# Designing a minibinder for a Vibrio N-acetyltransferase family protein

The target is an N-acetyltransferase family protein from Vibrio.

Target sequence: SLFSSTTKYQLYVATENGVLLGFACSQQYRAISAFDDTVEVTVYLAQEAKGKGLGSKLYTQLFSSIRAYGVHRVLSGVALPNDASVALHKRFGFREVGVFNEYAKKHGQYISSVWLEKAFNVESAL

Starting binder: SNIVRELRKVADVELVERDGRKRIHVTPVRGRNGDESEAGLREVLREVVAALKETIERQDRER

Predicted structure:
């Protein structure tokens, strides 16, 4: 399959009544073999879907699905402000690494992101 | 919506109805008729994710 469930790169989507509520995915961090054991993850929710536990459900499925494929570290960049997403990531064992200030531009406005890291497949990370 | 139709070109998307209530069915994205090389698969995933973000942002603006 194109997005085989047998890889570390997966996408879960949630819909309701034909409306996209959110998604979570794992993607290649960099196309350089030194980073092959690191994935970048994203969770993204529609406004109406926030605050209902959907982000947790998506990440639970995603992390369960990729656990067997040699993922060592997981990175996530969260556009600020987004306290709910930061809290979600911390509940899944991510820790803040740092903030890139105004490094992206969207709709005419500069956007900062906080970056977080999770040690994965790991009894040693506890 | 247009994004569900585009997603179905590269993934299985299902909505499940139970006990008279609709439930969200979260489904792994699977290829249908795409490039099977790993680089091709990763490129399609990147494009789909970008499209999903745009769809959500459009929906949020229309509310």
């Amino acid at each position: 399959s194109l997005f085989s469930s047998t890889t570390k790169y997966q996408l879960y989507v949630a819909t309701e009544n034909g409306v996209l509520l959110g998604f979570a995915c794992s993607q290649q961090y960099r196309a350089i073999s030194a980073f092959d054991d690191t994935v970048e993850v994203t969770v993204y929710l529609a406004q109406e879907a926030k605050g209902k536990g959907l982000g947790s459900k998506l990440y639970t499925q995603l992390f369960s699905s990729i656990r067997a494929y040699g993922v060592h570290r997981v990175l996530s960049g969260v556009a600020l402000p987004n306290d709910a997403s930061v809290a979600l990531h911390k509940r899944f064992g991510f820790r803040e690494v740092g903030v890139f200030n105004e490094y992206a531009k969207k709709h005419g406005q500069y956007i900062s992101s906080v970056w977080l890291e999770k040690a994965f497949n790991v009894e040693s990370a506890l | 919506s247009n994004i569900v139709r585009e997603l179905r070109k590269v993934a299985d998307v299902e909505l499940v109805e139970r006990d008279g209530r609709k439930r969200i069915h979260v489904t792994p994205v699977r290829g249908r008729n795409g490039d099977e090389s790993e680089a091709g698969l990763r490129e399609v995933l990147r494009e789909v994710v970008a499209a999903l973000k745009e769809t959500i942002e459009r929906q949020d603006r229309e509310r």

All structures and binding outcomes here come from computer prediction, not from measurement.

## Round 1

Q: Binder V26, in the second strand, grazes target V13, while L45, in the second helix, rests on target F3, Y9, L11 and Q27. What do V26S and L45F do together?

A: The predicted effect is neutral, so the starting design remains the parent. S26 meets target Y12, and F45 lies against target Y9, Q10, L11, C25 and Q27. Binder R23 gains a backbone hydrogen bond to target T15, while R42 stops packing on target Q28. There seems to be room for an aromatic ring at position 45, although the paired substitutions could mask each other.

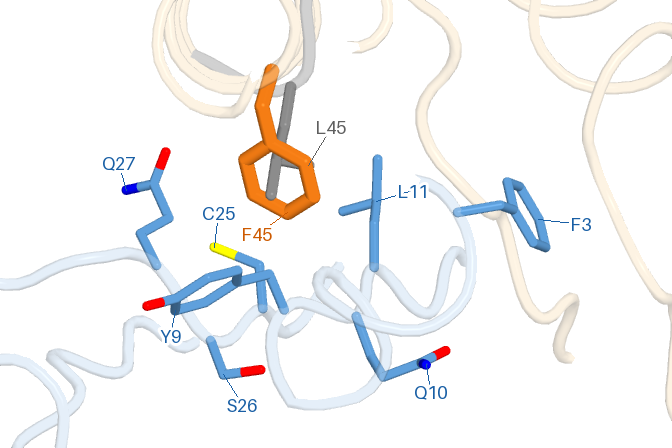
L45F beside target F3, Y9, L11 and Q27, with the old side chain gray, the new one orange and target residues blue. These views use one predicted model apiece and draw its polar contacts as dashes; a bond that most other predictions lack is treated as absent in the text.

## Round 2

Q: In the binder's second helix, K53 lies on target F23 and Y44, and I56 touches both of these plus L20 and A46. How does K53F with I56A fare?

A: The predicted effect is strongly negative, and the pair is dropped. No reliable bound arrangement emerges. Alanine probably leaves a gap where isoleucine covered a hydrophobic patch, and a rigid ring may fit less well than lysine's flexible chain. Either could be responsible.

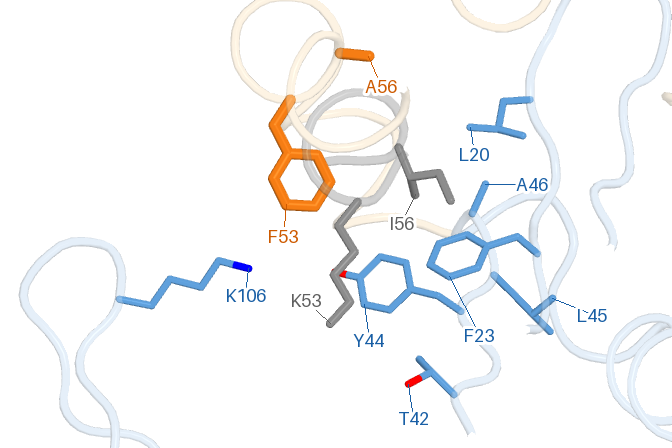
An overlay of K53F and I56A near target L20, F23, Y44 and A46.

## Round 3

Q: Binder R32 sits in a loop without lasting target contact. What happens when R32D reverses its charge?

A: The predicted effect is neutral, and the parent stays. D32 also remains clear of the target, which may explain why the charge matters so little. Elsewhere, binder R63 comes to touch target E48.

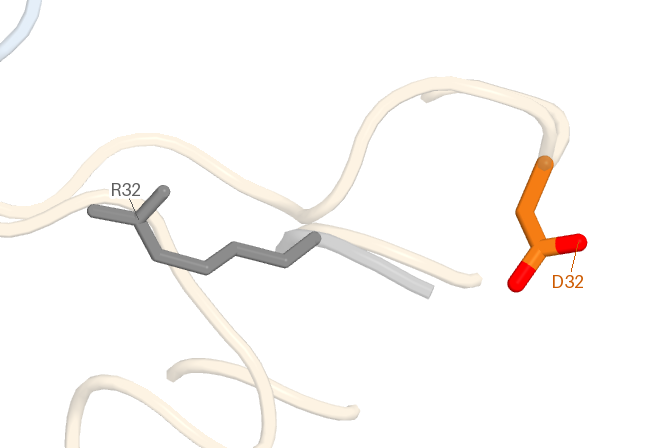
An overlay of R32D, with no target residue near enough to draw.

## Round 4

Q: Binder L52, in the second helix, nestles against target L11, L20 and F23. What follows from L52K?

A: This substitution has a large negative predicted effect and is discarded. The model cannot place the binder with confidence. The likely cause is that lysine brings a charge among nonpolar side chains, where it would give up water without finding a partner.

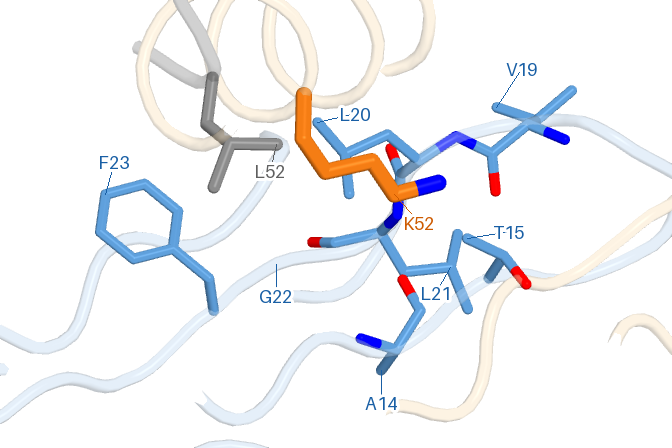
An overlay of L52K near target L20, L21 and F23.

## Round 5

Q: Binder H25, in the second strand, has no consistent contact with the target. What does H25A change?

A: Very little: the predicted effect is neutral, and the parent is kept. Alanine makes no regular contact either, so the histidine ring appears dispensable in this pose.

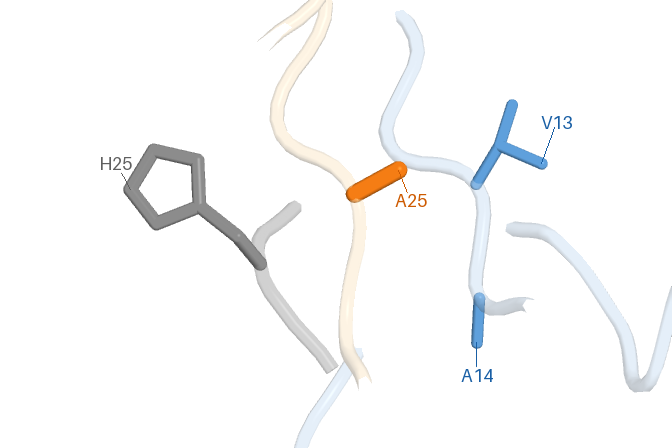
An overlay of H25A beside target V13 and A14.

## Round 6

Q: In the binder's second helix, E38 just brushes target Y9, and L52 contacts target L11, L20 and F23. What is the result of E38L with L52W?

A: The pair is set aside, with a strongly negative predicted effect. The complex has no dependable pose. Tryptophan is hydrophobic but may be too bulky for the space leucine fills, suggesting that shape matters here as well as polarity. E38L could also contribute.

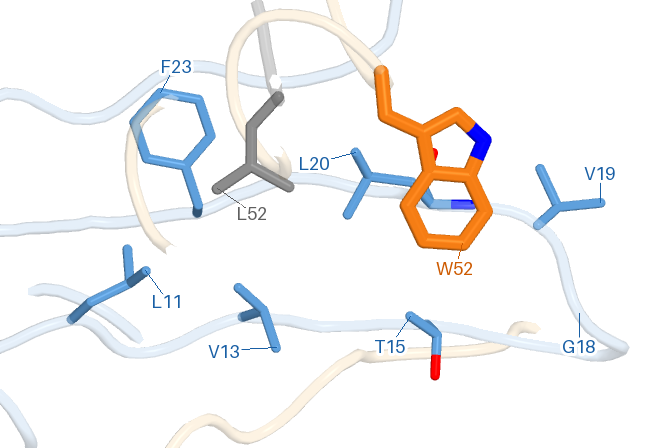
An overlay of L52W among target L11, V13, L20 and F23.

## Round 7

Q: Binder L45 reaches from the second helix to target F3, Y9, L11 and Q27. How does L45A compare with the parent?

A: Its predicted effect is negative, so leucine stays. A45 touches only target F3, and the binder shifts. Since phenylalanine was tolerated in round 1, this position probably needs enough hydrophobic bulk to reach target Y9 and L11.

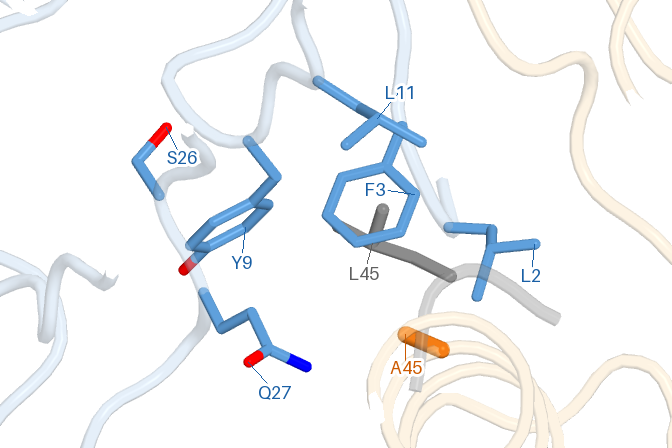
L45A with target F3, Y9, L11 and Q27.

## Round 8

Q: The binder's loop residue R32 has no stable partner on the target. What comes of R32M?

A: A negative effect is predicted, and the parent is unchanged. M32 finds no partner either, but the pose moves: binder V13 meets target K57, I24 meets target E16, and E17 forms a salt bridge with target K52. These contacts do not explain the result. As aspartate was tolerated, this loop position may simply prefer a polar residue.

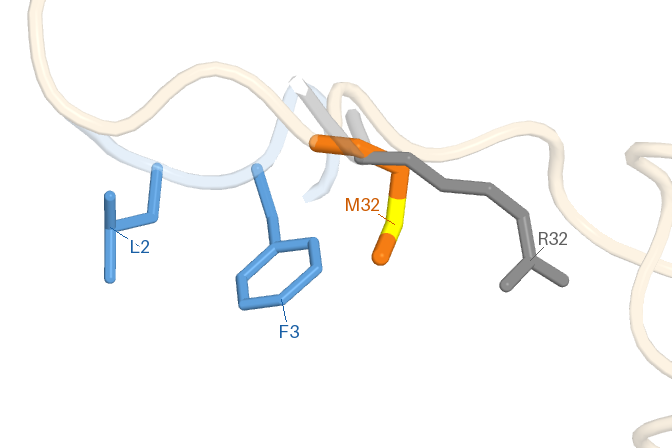
R32M near target L2 and F3.

## Round 9

Q: Neighbors L52 and K53 in the binder's second helix both touch target F23, with L52 also on L11 and L20, and K53 on Y44. What about L52S with K53Q?

A: Here the predicted effect is strongly negative, and neither is retained. No trustworthy docking is found. Small, polar serine would leave the hydrophobic patch poorly covered, while glutamine offers less nonpolar chain than lysine. Their contributions cannot be separated.

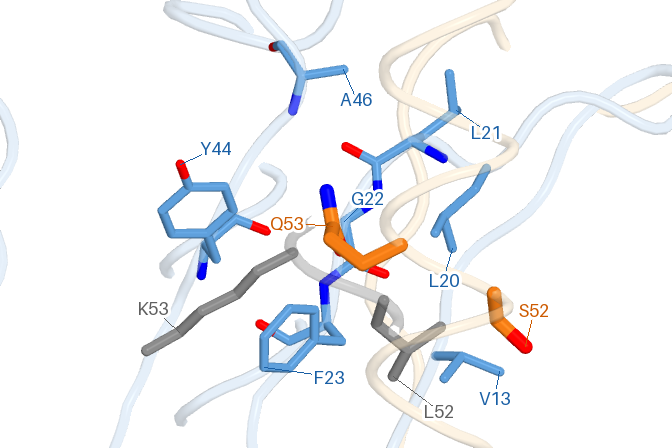
An overlay of L52S and K53Q near target L20, F23 and Y44.

## Round 10

Q: Binder L15, in the first strand, stays away from the target, and L41, in the second helix, skims target F3. What do L15Q and L41P bring?

A: Their predicted effect is neutral, leaving the parent in place. Q15 remains out of contact, and P41 rests on target L2. Proline usually disrupts helices, but may be tolerated here because it lies toward the start of one.

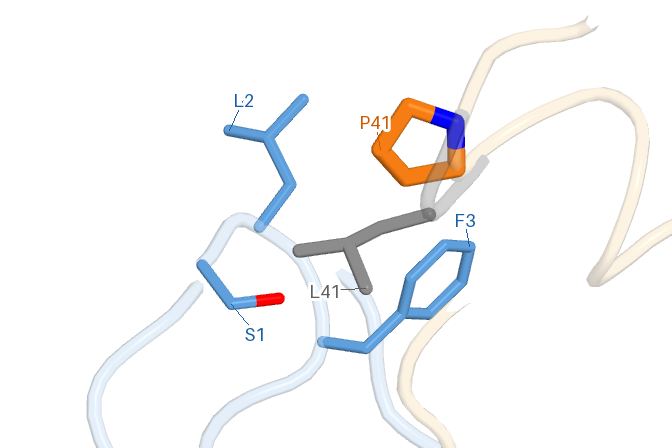
L41P beside target S1, L2 and F3.

## Round 11

Q: Binder K22, in the second strand, makes no sustained target contact. Does K22R make a difference?

A: The predicted effect is neutral, so it is not adopted. R22 only grazes target V13 and T15, and binder R63 touches target E48. Exchanging one long, positive side chain for another seems to add little in this pose.

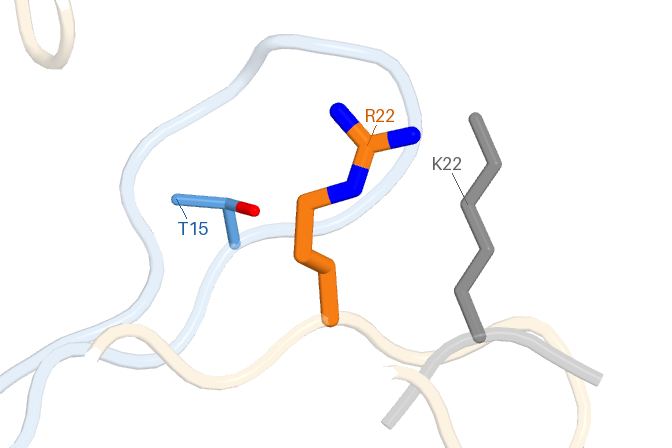
An overlay of K22R near target T15.

## Round 12

Q: Binder G31 is a loop residue with no regular hold on the target. What does G31A do?

A: The predicted effect is strongly positive, and this design becomes the parent. A31 packs against target F3, and the binder repositions. Its second strand engages the target: R23 forms a salt bridge with target E16, I24 touches that same residue, and H25 makes a backbone hydrogen bond with target T15. Alanine adds a methyl group and restricts the backbone, which may steady the loop and help the strand dock.

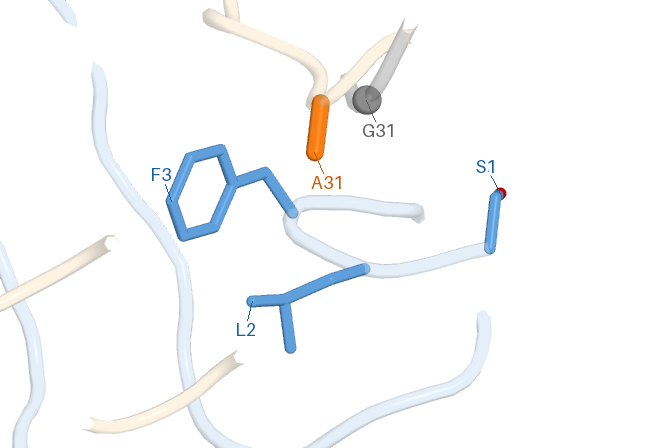
G31A with target S1, L2 and F3.

## Round 13

Q: In the new parent's second strand, K22 lacks a steady contact, while R23 lies against target E16 and forms a salt bridge with it. How does K22R with R23A turn out?

A: A large positive effect is predicted, making this the parent, with G31A retained. The pose shifts again. R22 packs on target E16 and L21, despite the like charge of target K52 nearby. A23 takes over from H25 the backbone hydrogen bond to target T15. Binder I24 leaves target E16 and L21, while I3 reaches target T15, L7 reaches target V13, and D12 hydrogen-bonds to the backbone of target S1.

Giving up the salt bridge may let the strand slide into a better alignment. K22R alone was neutral in round 11, but on a different parent, so neither substitution can take sole credit.

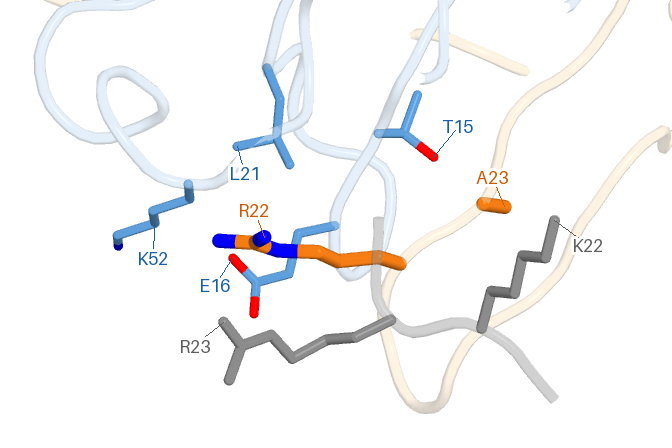
An overlay of K22R and R23A near target T15, E16, L21 and K52.

## Round 14

Q: Binder loop residue R21 packs on target N17 and pairs with its backbone. T27, in another loop, touches target V13 and hydrogen-bonds to the backbone of target L11 through both its backbone and side chain. What results from R21A with T27I?

A: The predicted effect is negative, and the parent stands. Both backbone pairings survive, but A21 no longer packs on target N17. I27 touches target L11 and V13 but lacks threonine's hydroxyl for hydrogen bonding. Binder D12 also loses its bond to target S1, and V16 leaves target Q61. The added hydrophobic contact apparently cannot offset these losses, though either substitution may be the cause.

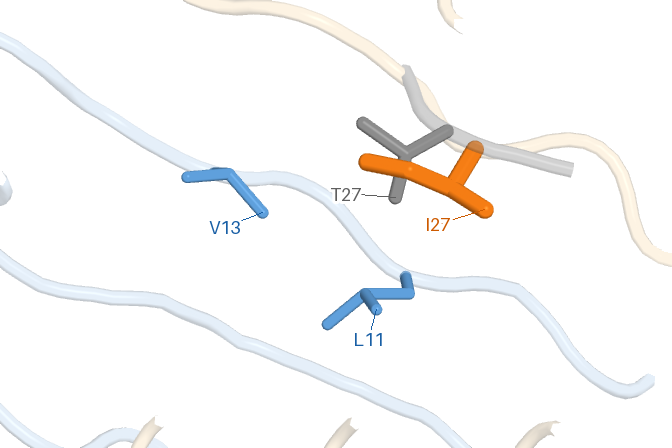
T27I beside target L11 and V13.

## Round 15

Q: Binder S1, at the chain's tip, lightly touches target G18, and helical L52 still sits on target L11, L20 and F23. What happens with S1E and L52H?

A: The predicted effect is sharply negative, so both are left behind. The binder has no convincing placement. Histidine's polar ring probably suits this nonpolar site poorly, consistent with the other replacements of L52, although S1E is not tested alone.

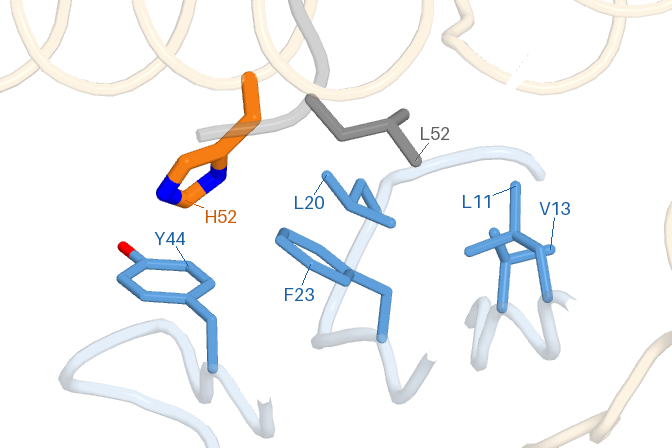
An overlay of L52H among target L11, L20 and F23.

## Round 16

Q: Binder H25, in the second strand, now forms a backbone hydrogen bond with target V13. How does H25F fare?

A: Its predicted effect is strongly negative, and histidine is kept. F25 preserves that bond and adds packing on target T15. However, binder T27 loses its packing on target V13, P28 leaves target S4, and D12 loses its bond to target S1. The larger ring may nudge the adjoining loop away. Alanine's neutral result in round 5 came before the strand realigned, so it may not apply here.

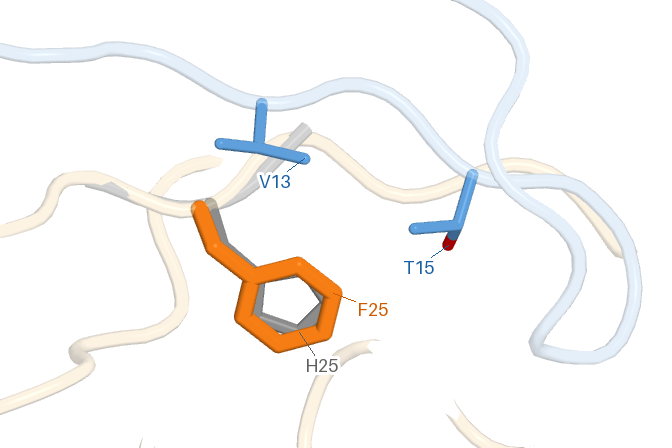
H25F with target V13 and T15.

## The final design

The best design comes from round 13 and carries K22R, R23A and G31A. Its predicted effect relative to the start is strongly positive, and its interface is modelled with confidence.

Final binder: SNIVRELRKVADVELVERDGRRAIHVTPVRARNGDESEAGLREVLREVVAALKETIERQDRER

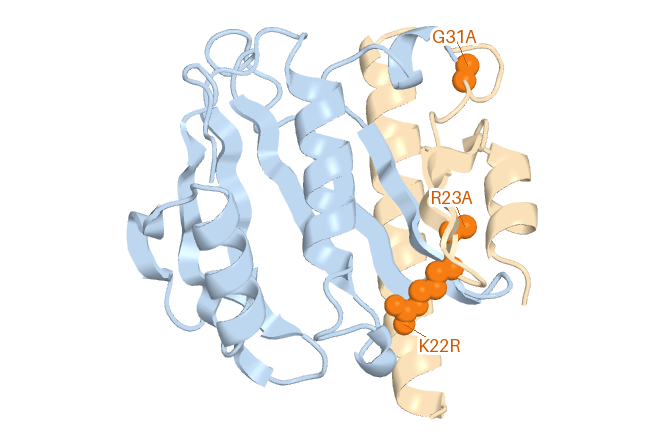
The whole final complex, with the target pale blue, the binder pale orange and side chains that differ from the start as orange spheres.

## What this target wants from a binder

The predictions favor a helix that covers the target's hydrophobic patch. Binder position 52 is best left as leucine against target L11, L20 and F23, since every design with a charged, polar or oversized replacement loses its pose. Position 45 needs a substantial hydrophobic side chain for target Y9 and L11. V49, K53 and I56 gather around target F23, with I56's branched bulk and K53's long chain seemingly worth keeping. Around them, binder R42 hydrogen-bonds to target Q28, and E57 and R63 form salt bridges with target K106 and E48, though these positions are untested.

The predictions also favor a strand paired with the target's backbone, joining binder R21, A23, H25 and T27 to target N17, T15, V13 and L11. Arginine at 22 together with alanine at 23 suits this alignment. So does alanine at 31, perhaps by shaping the loop, as it has no steady target contact in the final model. The substitutions to avoid here are phenylalanine at 25, the combination of R21A and T27I, and, judging from the starting pose, methionine at 32.